# Fitting a minibinder to a thioredoxin domain-containing protein

A site built largely from loops poses a mixed chemical problem. On the thioredoxin domain-containing protein from Gemmatimonadota, valines, prolines and a tryptophan lie among aspartates, arginines and exposed backbone groups. A binder has to cover nonpolar surface while offering new partners to any polar groups it takes away from water.

Target sequence: MVRRKDGKTERRKVVAGLAVAVALAGATRLQAQFDAGIPVGSKAPAVTINDLDGKPVDLGTVLGKKAVLLEFWATWCPLCKALLPQLGRVHDAFGDRVELIGVNVTVNDSKDRIRRYLAEHRPPFRVLFDDRGAGARAYDVPGTSFVVVVDPGGRVVYTGSGEDQDLVSHSGLVNRQGGPYDARIRVPNFAPAGHSASVPRVPTGSATWS

Starting minibinder, 68 residues: MTEEEVYEKFKKKYLKLLKEKIPDGPPPNEERILFFIKHQFKFFKKKYKNKTPEELVDLIDDYFDQFQ

Structure prediction before any mutation:
Amino acid sequence: MVRRKDGKTERRKVVAGLAVAVALAGATRLQAQFDAGIPVGSKAPAVTINDLDGKPVDLGTVLGKKAVLLEFWATWCPLCKALLPQLGRVHDAFGDRVELIGVNVTVNDSKDRIRRYLAEHRPPFRVLFDDRGAGARAYDVPGTSFVVVVDPGGRVVYTGSGEDQDLVSHSGLVNRQGGPYDARIRVPNFAPAGHSASVPRVPTGSATWS
Amino acid sequence: MTEEEVYEKFKKKYLKLLKEKIPDGPPPNEERILFFIKHQFKFFKKKYKNKTPEELVDLIDDYFDQFQ
């Protein structure tokens, strides 16, 4: 990874030794999730899935044009509920830069149950109703709570399942391709009179330096 | 025992837990649910690779306990 970083500091070498072991263990955890479902690196399939009103929604209208997070979910899925705070953080941090889409797998679910769930839990995603299974087949979906992150070029860059995913990090990586936030992370120690007006203010106010 | 026997025990457990979580939900579409059971079983086998069928059967409950 990434890390082009670094072997620079002794703290980092100790952390890097742990990070290599953790990266292998973390890769094992992430690999088990990457080993299920559509492979990372695939072109994300542009399938058409109906919304709750029966209107067809062509995913090709957003895939390849902006980053997309898909979650395959059900109202009865406790791991899906456990992801809601992270989905909220992705929504708050990235706004329109990431399209959030919740594809209901239509296993023992109904439109009425889904509408009640939306009213109660208010997930921050657009809901599709995969009643013909086209989405689940195209993405080789292994089960509920399965998340696919697609970069703006239309390539799958992450898949995962379960409550312990890190959706903010993976959604941020697709938006950081040399963008202004990378330059700002370098911390210019100066207090320029700079024009922050062109920088989106909402997300940077809540983030600490990381 | 055979992998098919492991799958049938896995499938029975999945269906039992689904009924427990949604006792008043609509009945599942059989084709849709079998798709997901097969894919979950594929993930289960990858998680516990290098296990015998007998060992896999003993791990079914542990696998599903994470979804309690």

The binder's second helix initially lay against target Val105, Val107 and the stretch from Ala136 to Gly143. Its first helix and the following loop reached target Trp76, Asn108 and Arg113, while its third helix touched target Leu79. Each mutant was made from the best binder so far, the current lead, and compared with it. All structures and outcomes were computed, and none was confirmed by experiment.

## Pro26 to Val

Introducing Pro26 to Val into the binder decreased its predicted affinity. The proline, in the loop before the second helix, had rested against target Asn108, Asp109 and Ser110, whereas the mutant could not be placed reliably. Proline restricts the backbone, so its ring may have held this loop in a useful shape. The starting design was retained.

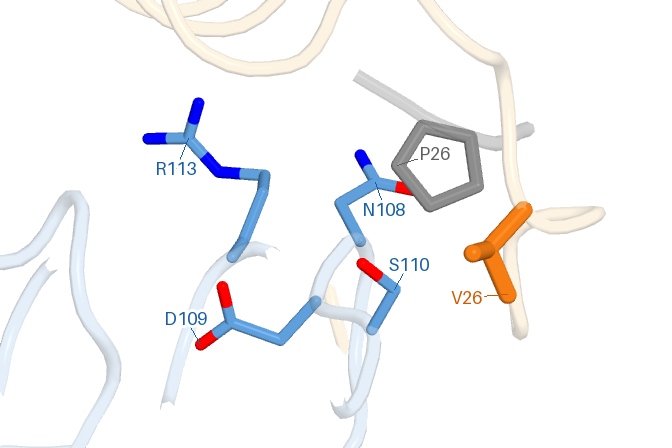
Binder Pro26 to Val near target Asn108, Asp109 and Ser110, with the old side chain gray, the new one orange and target residues blue. Here and below, any dashes link polar atoms that lie close in one sampled model; the description keeps to bonds found in a majority of the models.

## Asp24 to Gln and Phe35 to His

The complex bearing Asp24 to Gln and Phe35 to His was predicted to be looser than that of the current lead. Binder Asp24 had formed a salt bridge from the loop to target Arg113, and Phe35, on the second helix, had covered target Ala136. No dependable binding geometry emerged. The lost charge, the more polar ring or both could have been responsible, and neither edit was kept.

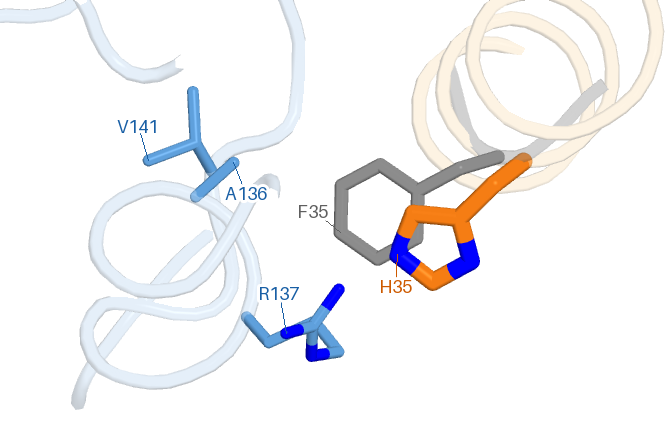
Binder Phe35 to His, laid onto the earlier pose beside target Ala136, Arg137 and Val141.

## Arg32 to Gln and Ile33 to Thr

With Arg32 to Gln and Ile33 to Thr, both in the second helix, modelled recognition of the target improved. The arginine had hydrogen-bonded to target Thr106 and the Val105 backbone. Glutamine, whose amide both donates and accepts hydrogen bonds, kept the Val105 bond and engaged the side chain and backbone of target Asp130. Threonine only grazed target Val107, where isoleucine had packed.

The binder shifted, bringing its Asn29 into hydrogen bonds with target Thr106 and the Asp131 backbone, and giving up the salt bridge to target Arg113. The new polar network plausibly helped, although this mutant did not separate the edits. Both passed into the new lead.

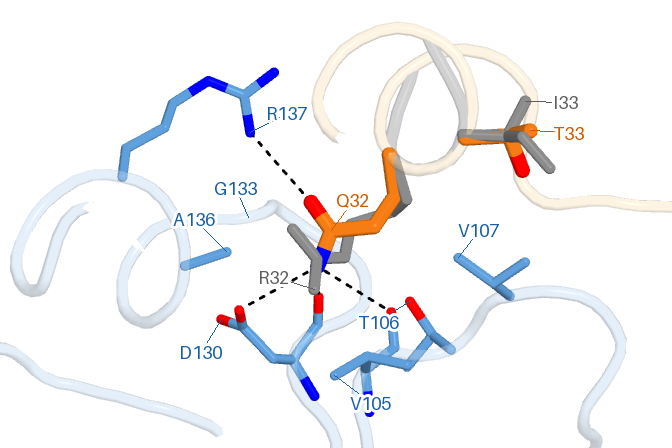
Binder Arg32 to Gln and Ile33 to Thr near target Val105, Val107 and Asp130, with the old binder laid onto the new pose.

## Phe36 to Met

For Phe36 to Met, binding was expected to be weaker than the current lead's. From the second helix, the ring had covered target Val105, Val107, Val141, Pro142 and Gly143. The mutant had no well-defined placement and was set aside. Since methionine is also nonpolar, the patch probably favored the breadth and rigidity of a phenyl ring.

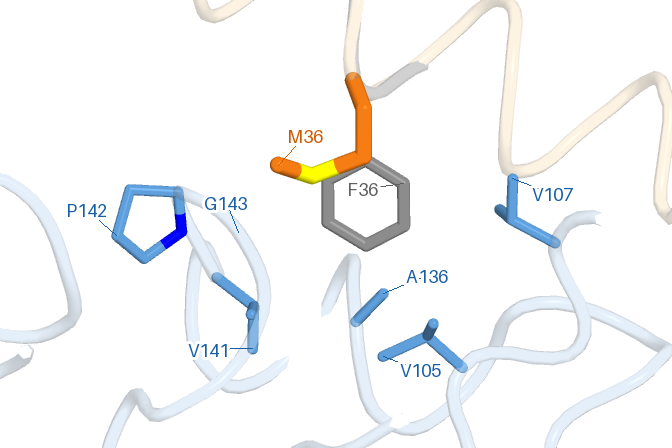
Binder Phe36 to Met, superposed on the earlier pose among target Val105, Val107, Val141 and Pro142.

## Gln32 to Gly and Phe67 to Asn

Gln32 to Gly with Phe67 to Asn appeared severely detrimental to predicted binding, and the pair was dropped. Glycine removed the amide that bonded to target Val105 and Asp130, and may also have loosened the second helix. In the third helix, asparagine replaced a ring that had leaned on target Arg201. The mutant's pose was uncertain, and the loss could not be apportioned.

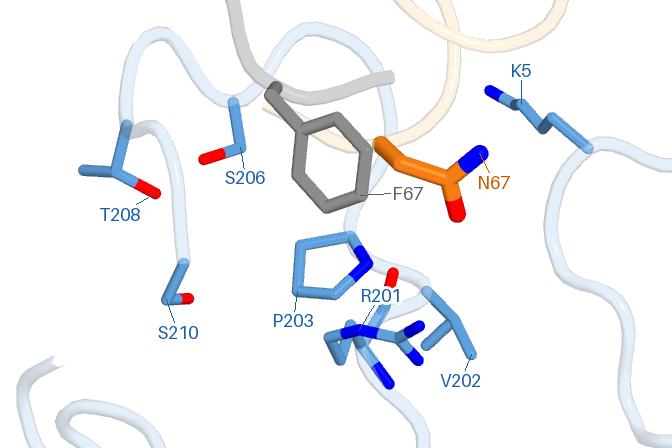
Binder Phe67 to Asn, laid onto the earlier pose near target Arg201, Val202 and Pro203.

## Leu17 to Glu and Ile22 to Val

Incorporating Leu17 to Glu and Ile22 to Val was predicted to leave affinity much as it was. Binder Leu17, in the first helix, had lacked a steady partner, and glutamate merely brushed target Val20 and Leu24. In the loop, valine preserved isoleucine's contacts with target Trp76 and Asn108, suggesting that a smaller branched hydrocarbon sufficed. The current lead stayed.

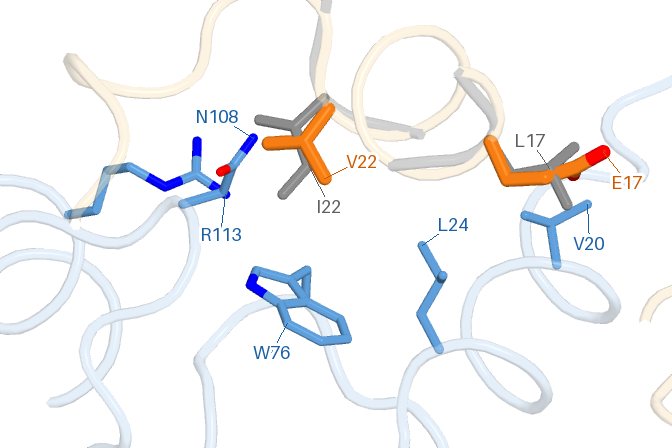
Binder Leu17 to Glu and Ile22 to Val with target Val20, Leu24, Trp76 and Asn108, the old binder overlaid on the new pose.

## Asn29 to Gln and Gln68 to His

Introducing Asn29 to Gln and Gln68 to His lowered computed affinity, and neither was retained. The binder's terminal Gln68 had made no lasting contact, whereas its loop residue Asn29 had bonded to target Thr106 and Asp131. An extra methylene might have carried that amide past its partners, but the paired edits and an unreliable pose left this unproven.

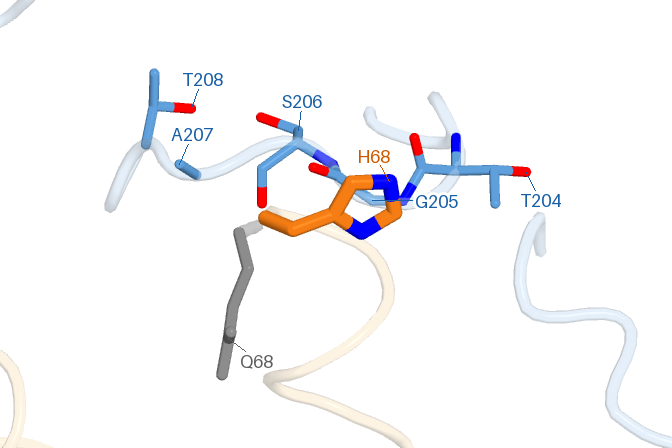
Binder Gln68 to His, superposed on the earlier pose beside target Thr204 through Thr208.

## Phe67 to Tyr

The complex bearing Phe67 to Tyr was predicted to be about as tight as the current lead's. The binder shifted, and the third-helix ring left target Arg201 without finding a steady replacement. That contact apparently contributed little, and the edit was not adopted.

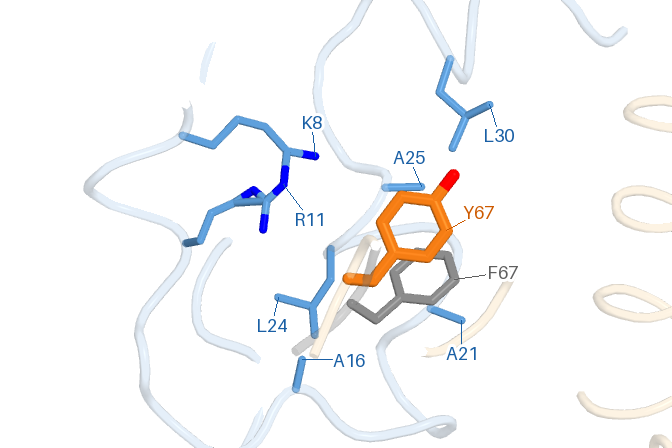
Binder Phe67 to Tyr with target Lys8, Arg11 and Leu24, the old binder laid onto the new pose.

## His39 to Lys and Gln40 to Glu

In the mutant carrying His39 to Lys and Gln40 to Glu, predicted recognition was better than in the current lead. Histidine had hydrogen-bonded to target Asp140. Lysine formed a salt bridge with it and still lay along target Val141 and Pro142. Glutamate lost glutamine's bond to the target Ser210 backbone and had no regular partner. A full positive charge opposite the aspartate offered the likeliest explanation, though neither second-helix edit was tested alone. Both were carried forward.

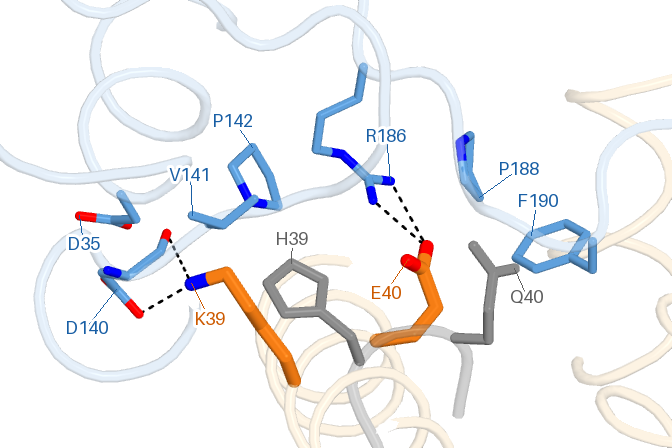
Binder His39 to Lys and Gln40 to Glu near target Asp140, Val141, Pro142 and Arg186.

## Ile22 to Glu and Glu40 to Ile

For Ile22 to Glu with Glu40 to Ile, expected binding was far weaker. The binder took a different pose, in which its residue 22 had left target Trp76 and Asn108 and only skirted Ser110 and Asp112. Binder position 40 had no steady contact before or after. The cost of setting a carboxylate against tryptophan may have driven the rearrangement. Both edits were discarded.

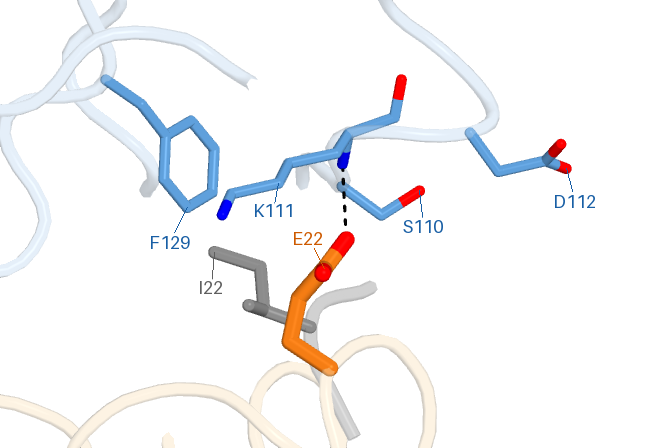
Binder Ile22 to Glu near target Ser110, Lys111 and Asp112, with the old binder overlaid on the new pose.

## Phe35 to Met

Phe35 to Met appeared strongly detrimental to modelled binding and was rejected. The ring had lain against Ala136 and Arg137 on a target helix, and without it no convincing pose was found. A flat aromatic face probably covered this surface better than a flexible chain could, consistent with the earlier loss in the mutant containing histidine here.

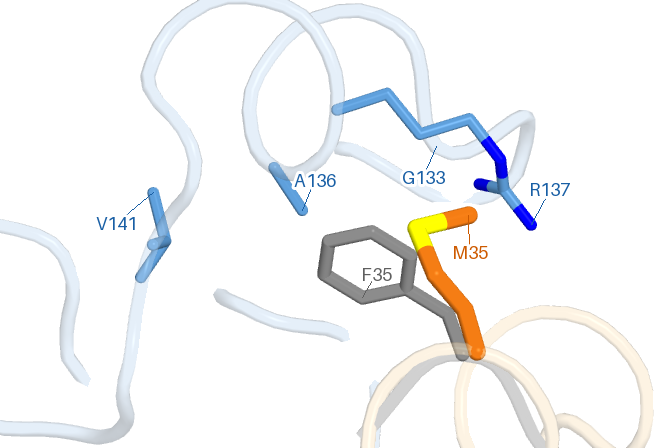
Binder Phe35 to Met, laid onto the earlier pose beside target Gly133, Ala136 and Arg137.

## Pro28 to Asn

Incorporating Pro28 to Asn was predicted to boost affinity, making this mutant the current lead. Direct contacts did not explain the gain, since proline had scarcely reached target Asn108 and asparagine only brushed it and Val107. A freer loop may have let the binder settle differently. Its Asp24 regained the salt bridge to target Arg113, its Gln32 packed against target Val107, and its Tyr14 hydrogen-bonded to target Asn189.

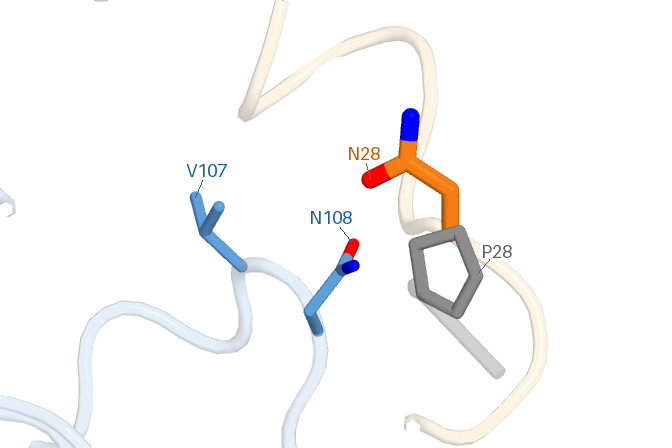
Binder Pro28 to Asn beside target Val107 and Asn108.

## Phe36 to Gln

Introducing Phe36 to Gln sharply decreased predicted affinity, and the edit was abandoned. The ring had still spanned the target's nonpolar patch around Val105, Val107 and Val141, while the mutant could not be positioned with confidence. Glutamine gave up hydrophobic character as well as ring shape, which may explain a larger penalty than methionine incurred.

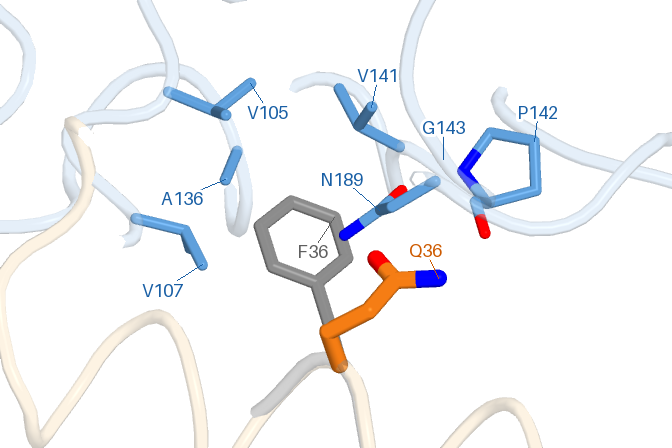
Binder Phe36 to Gln, superposed on the earlier pose among target Val105, Val107, Val141 and Gly143.

## Leu18 to Tyr and Phe36 to Tyr

The complex bearing Leu18 to Tyr and Phe36 to Tyr was computed to be looser than the current lead's. In the first helix, leucine had touched target Trp76, Val107 and Asn108. Tyrosine kept only Asn108, adding a hydrogen bond to it. Binder Tyr36 covered the same patch as phenylalanine, but the pose shifted and the salt bridge to target Arg113 broke. Lost leucine packing or a poorly accommodated hydroxyl could have outweighed the contacts gained. Neither edit was kept.

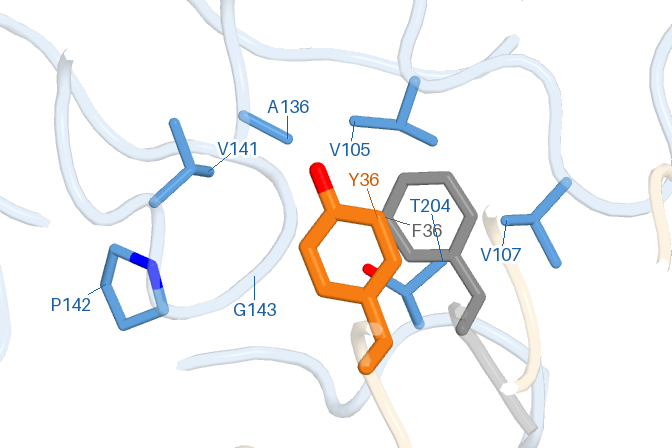
Binder Phe36 to Tyr among target Val105, Val107, Val141 and Pro142.

## Tyr14 to Gln

In the Tyr14 to Gln mutant, modelled recognition roughly equalled that of the current lead, which was retained. This first-helix position lost its hydrogen bond to target Asn189 and its contact with Phe190, coming just within reach of target Leu24. The bridge to target Arg113 also disappeared, suggesting that none of these interactions was essential.

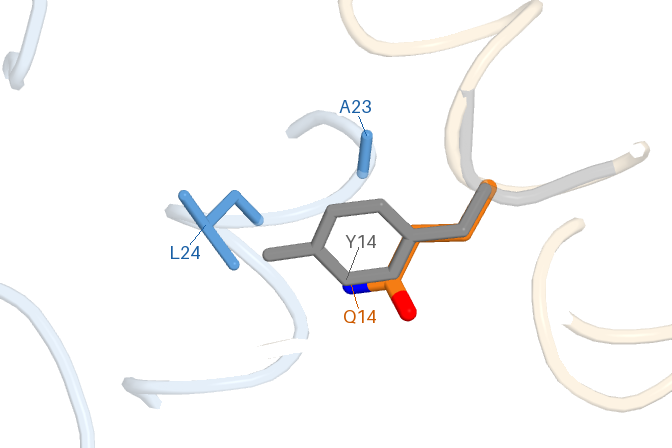
Binder Tyr14 to Gln near target Ala23 and Leu24, with the old binder laid onto the new pose.

## Thr33 to Ile

For Thr33 to Ile, which restored the starting residue, binding was expected to be weaker. Isoleucine met target Val107 more fully, but the binder shifted and its first helix lost touch with target Asn189 and Phe190. The preceding mutant had shed those contacts harmlessly, so they did not readily explain the result. Threonine, perhaps the better fit for its smaller size, stayed.

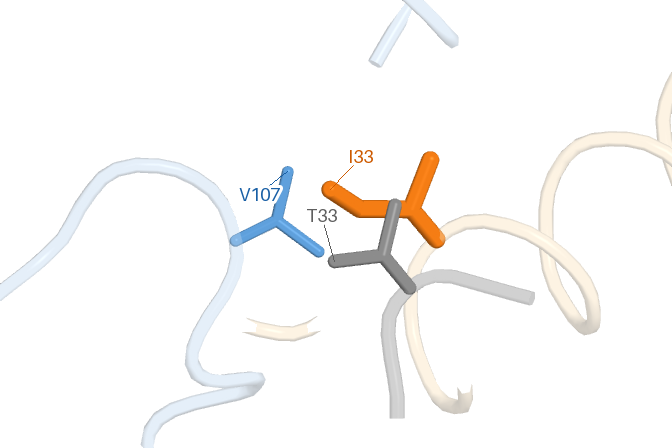
Binder Thr33 to Ile beside target Val107.

## Leu17 to Ser and Phe43 to Ala

Leu17 to Ser with Phe43 to Ala appeared inconsequential for predicted binding. Serine gave up leucine's contact with target Phe190. On the second helix, alanine only grazed target Phe34, whereas the ring had rested on target Pro142 and Arg186. Binder Lys39 gained a salt bridge to target Asp35 and a bond to the Asp140 backbone, possibly compensating. The current lead was unchanged.

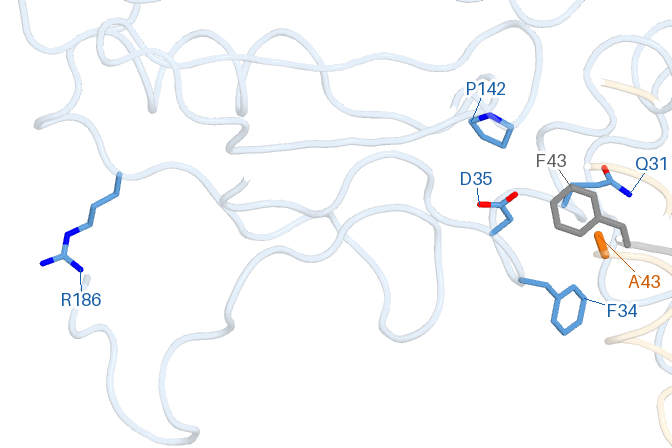
Binder Phe43 to Ala near target Phe34, Asp35, Pro142 and Arg186.

## Phe67 to Tyr, revisited

Incorporating Phe67 to Tyr was now predicted to raise affinity, and the edit was kept. Phenylalanine had lain against target Pro188, Ala191 and His195, whereas tyrosine settled on target Trp76 and Pro78. In the shifted pose, binder Lys21 also reached that tryptophan, binder Ile22 met target Arg113, and binder Leu18 made a backbone hydrogen bond to target Asn108. The same edit had earlier been neutral, so its value apparently depended on the edits acquired in between.

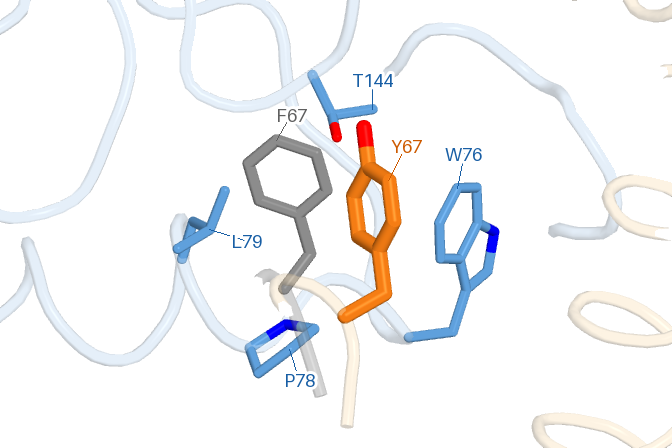
Binder Phe67 to Tyr near target Trp76, Pro78 and Leu79, with the old binder overlaid on the new pose.

## The resulting design

This last mutant was the best overall, with a confidently modelled interface and far better predicted binding than the start. It combined Pro28 to Asn, Arg32 to Gln, Ile33 to Thr, His39 to Lys, Gln40 to Glu and Phe67 to Tyr.

Final sequence: MTEEEVYEKFKKKYLKLLKEKIPDGPPNNEEQTLFFIKKEFKFFKKKYKNKTPEELVDLIDDYFDQYQ

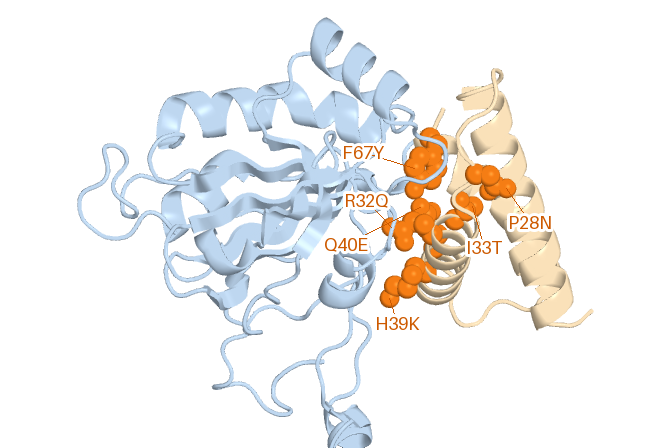
The final complex, with the target pale blue, the binder pale orange and side chains that differ from the start as orange spheres.

## What the target asked of a binder

The predictions favored phenyl rings at the center of the interface, with binder Phe36 over target Val105, Val107 and Val141, and binder Phe35 against target Ala136 and Arg137. Around target Trp76, they favored aliphatic side chains at binder positions 18 and 22, joined by tyrosine at 67 once the other edits were present.

At the polar rim, the preferred designs set binder Asn29 and Gln32 against the target loops bearing Val105, Thr106, Asp130 and Asp131, and binder Lys39 opposite target Asp140. Nearby, the predictions favored binder Pro26, Asn28 and Thr33, perhaps for their influence on how the binder sat. Binder positions 14, 17 and 43 tolerated the replacements tried.

The predictions argued against replacing either central phenylalanine, even with methionine. Less directly, because the evidence came from paired edits, they disfavored tyrosine at binder position 18, a negative charge at 22, a longer amide at 29 and glycine at 32.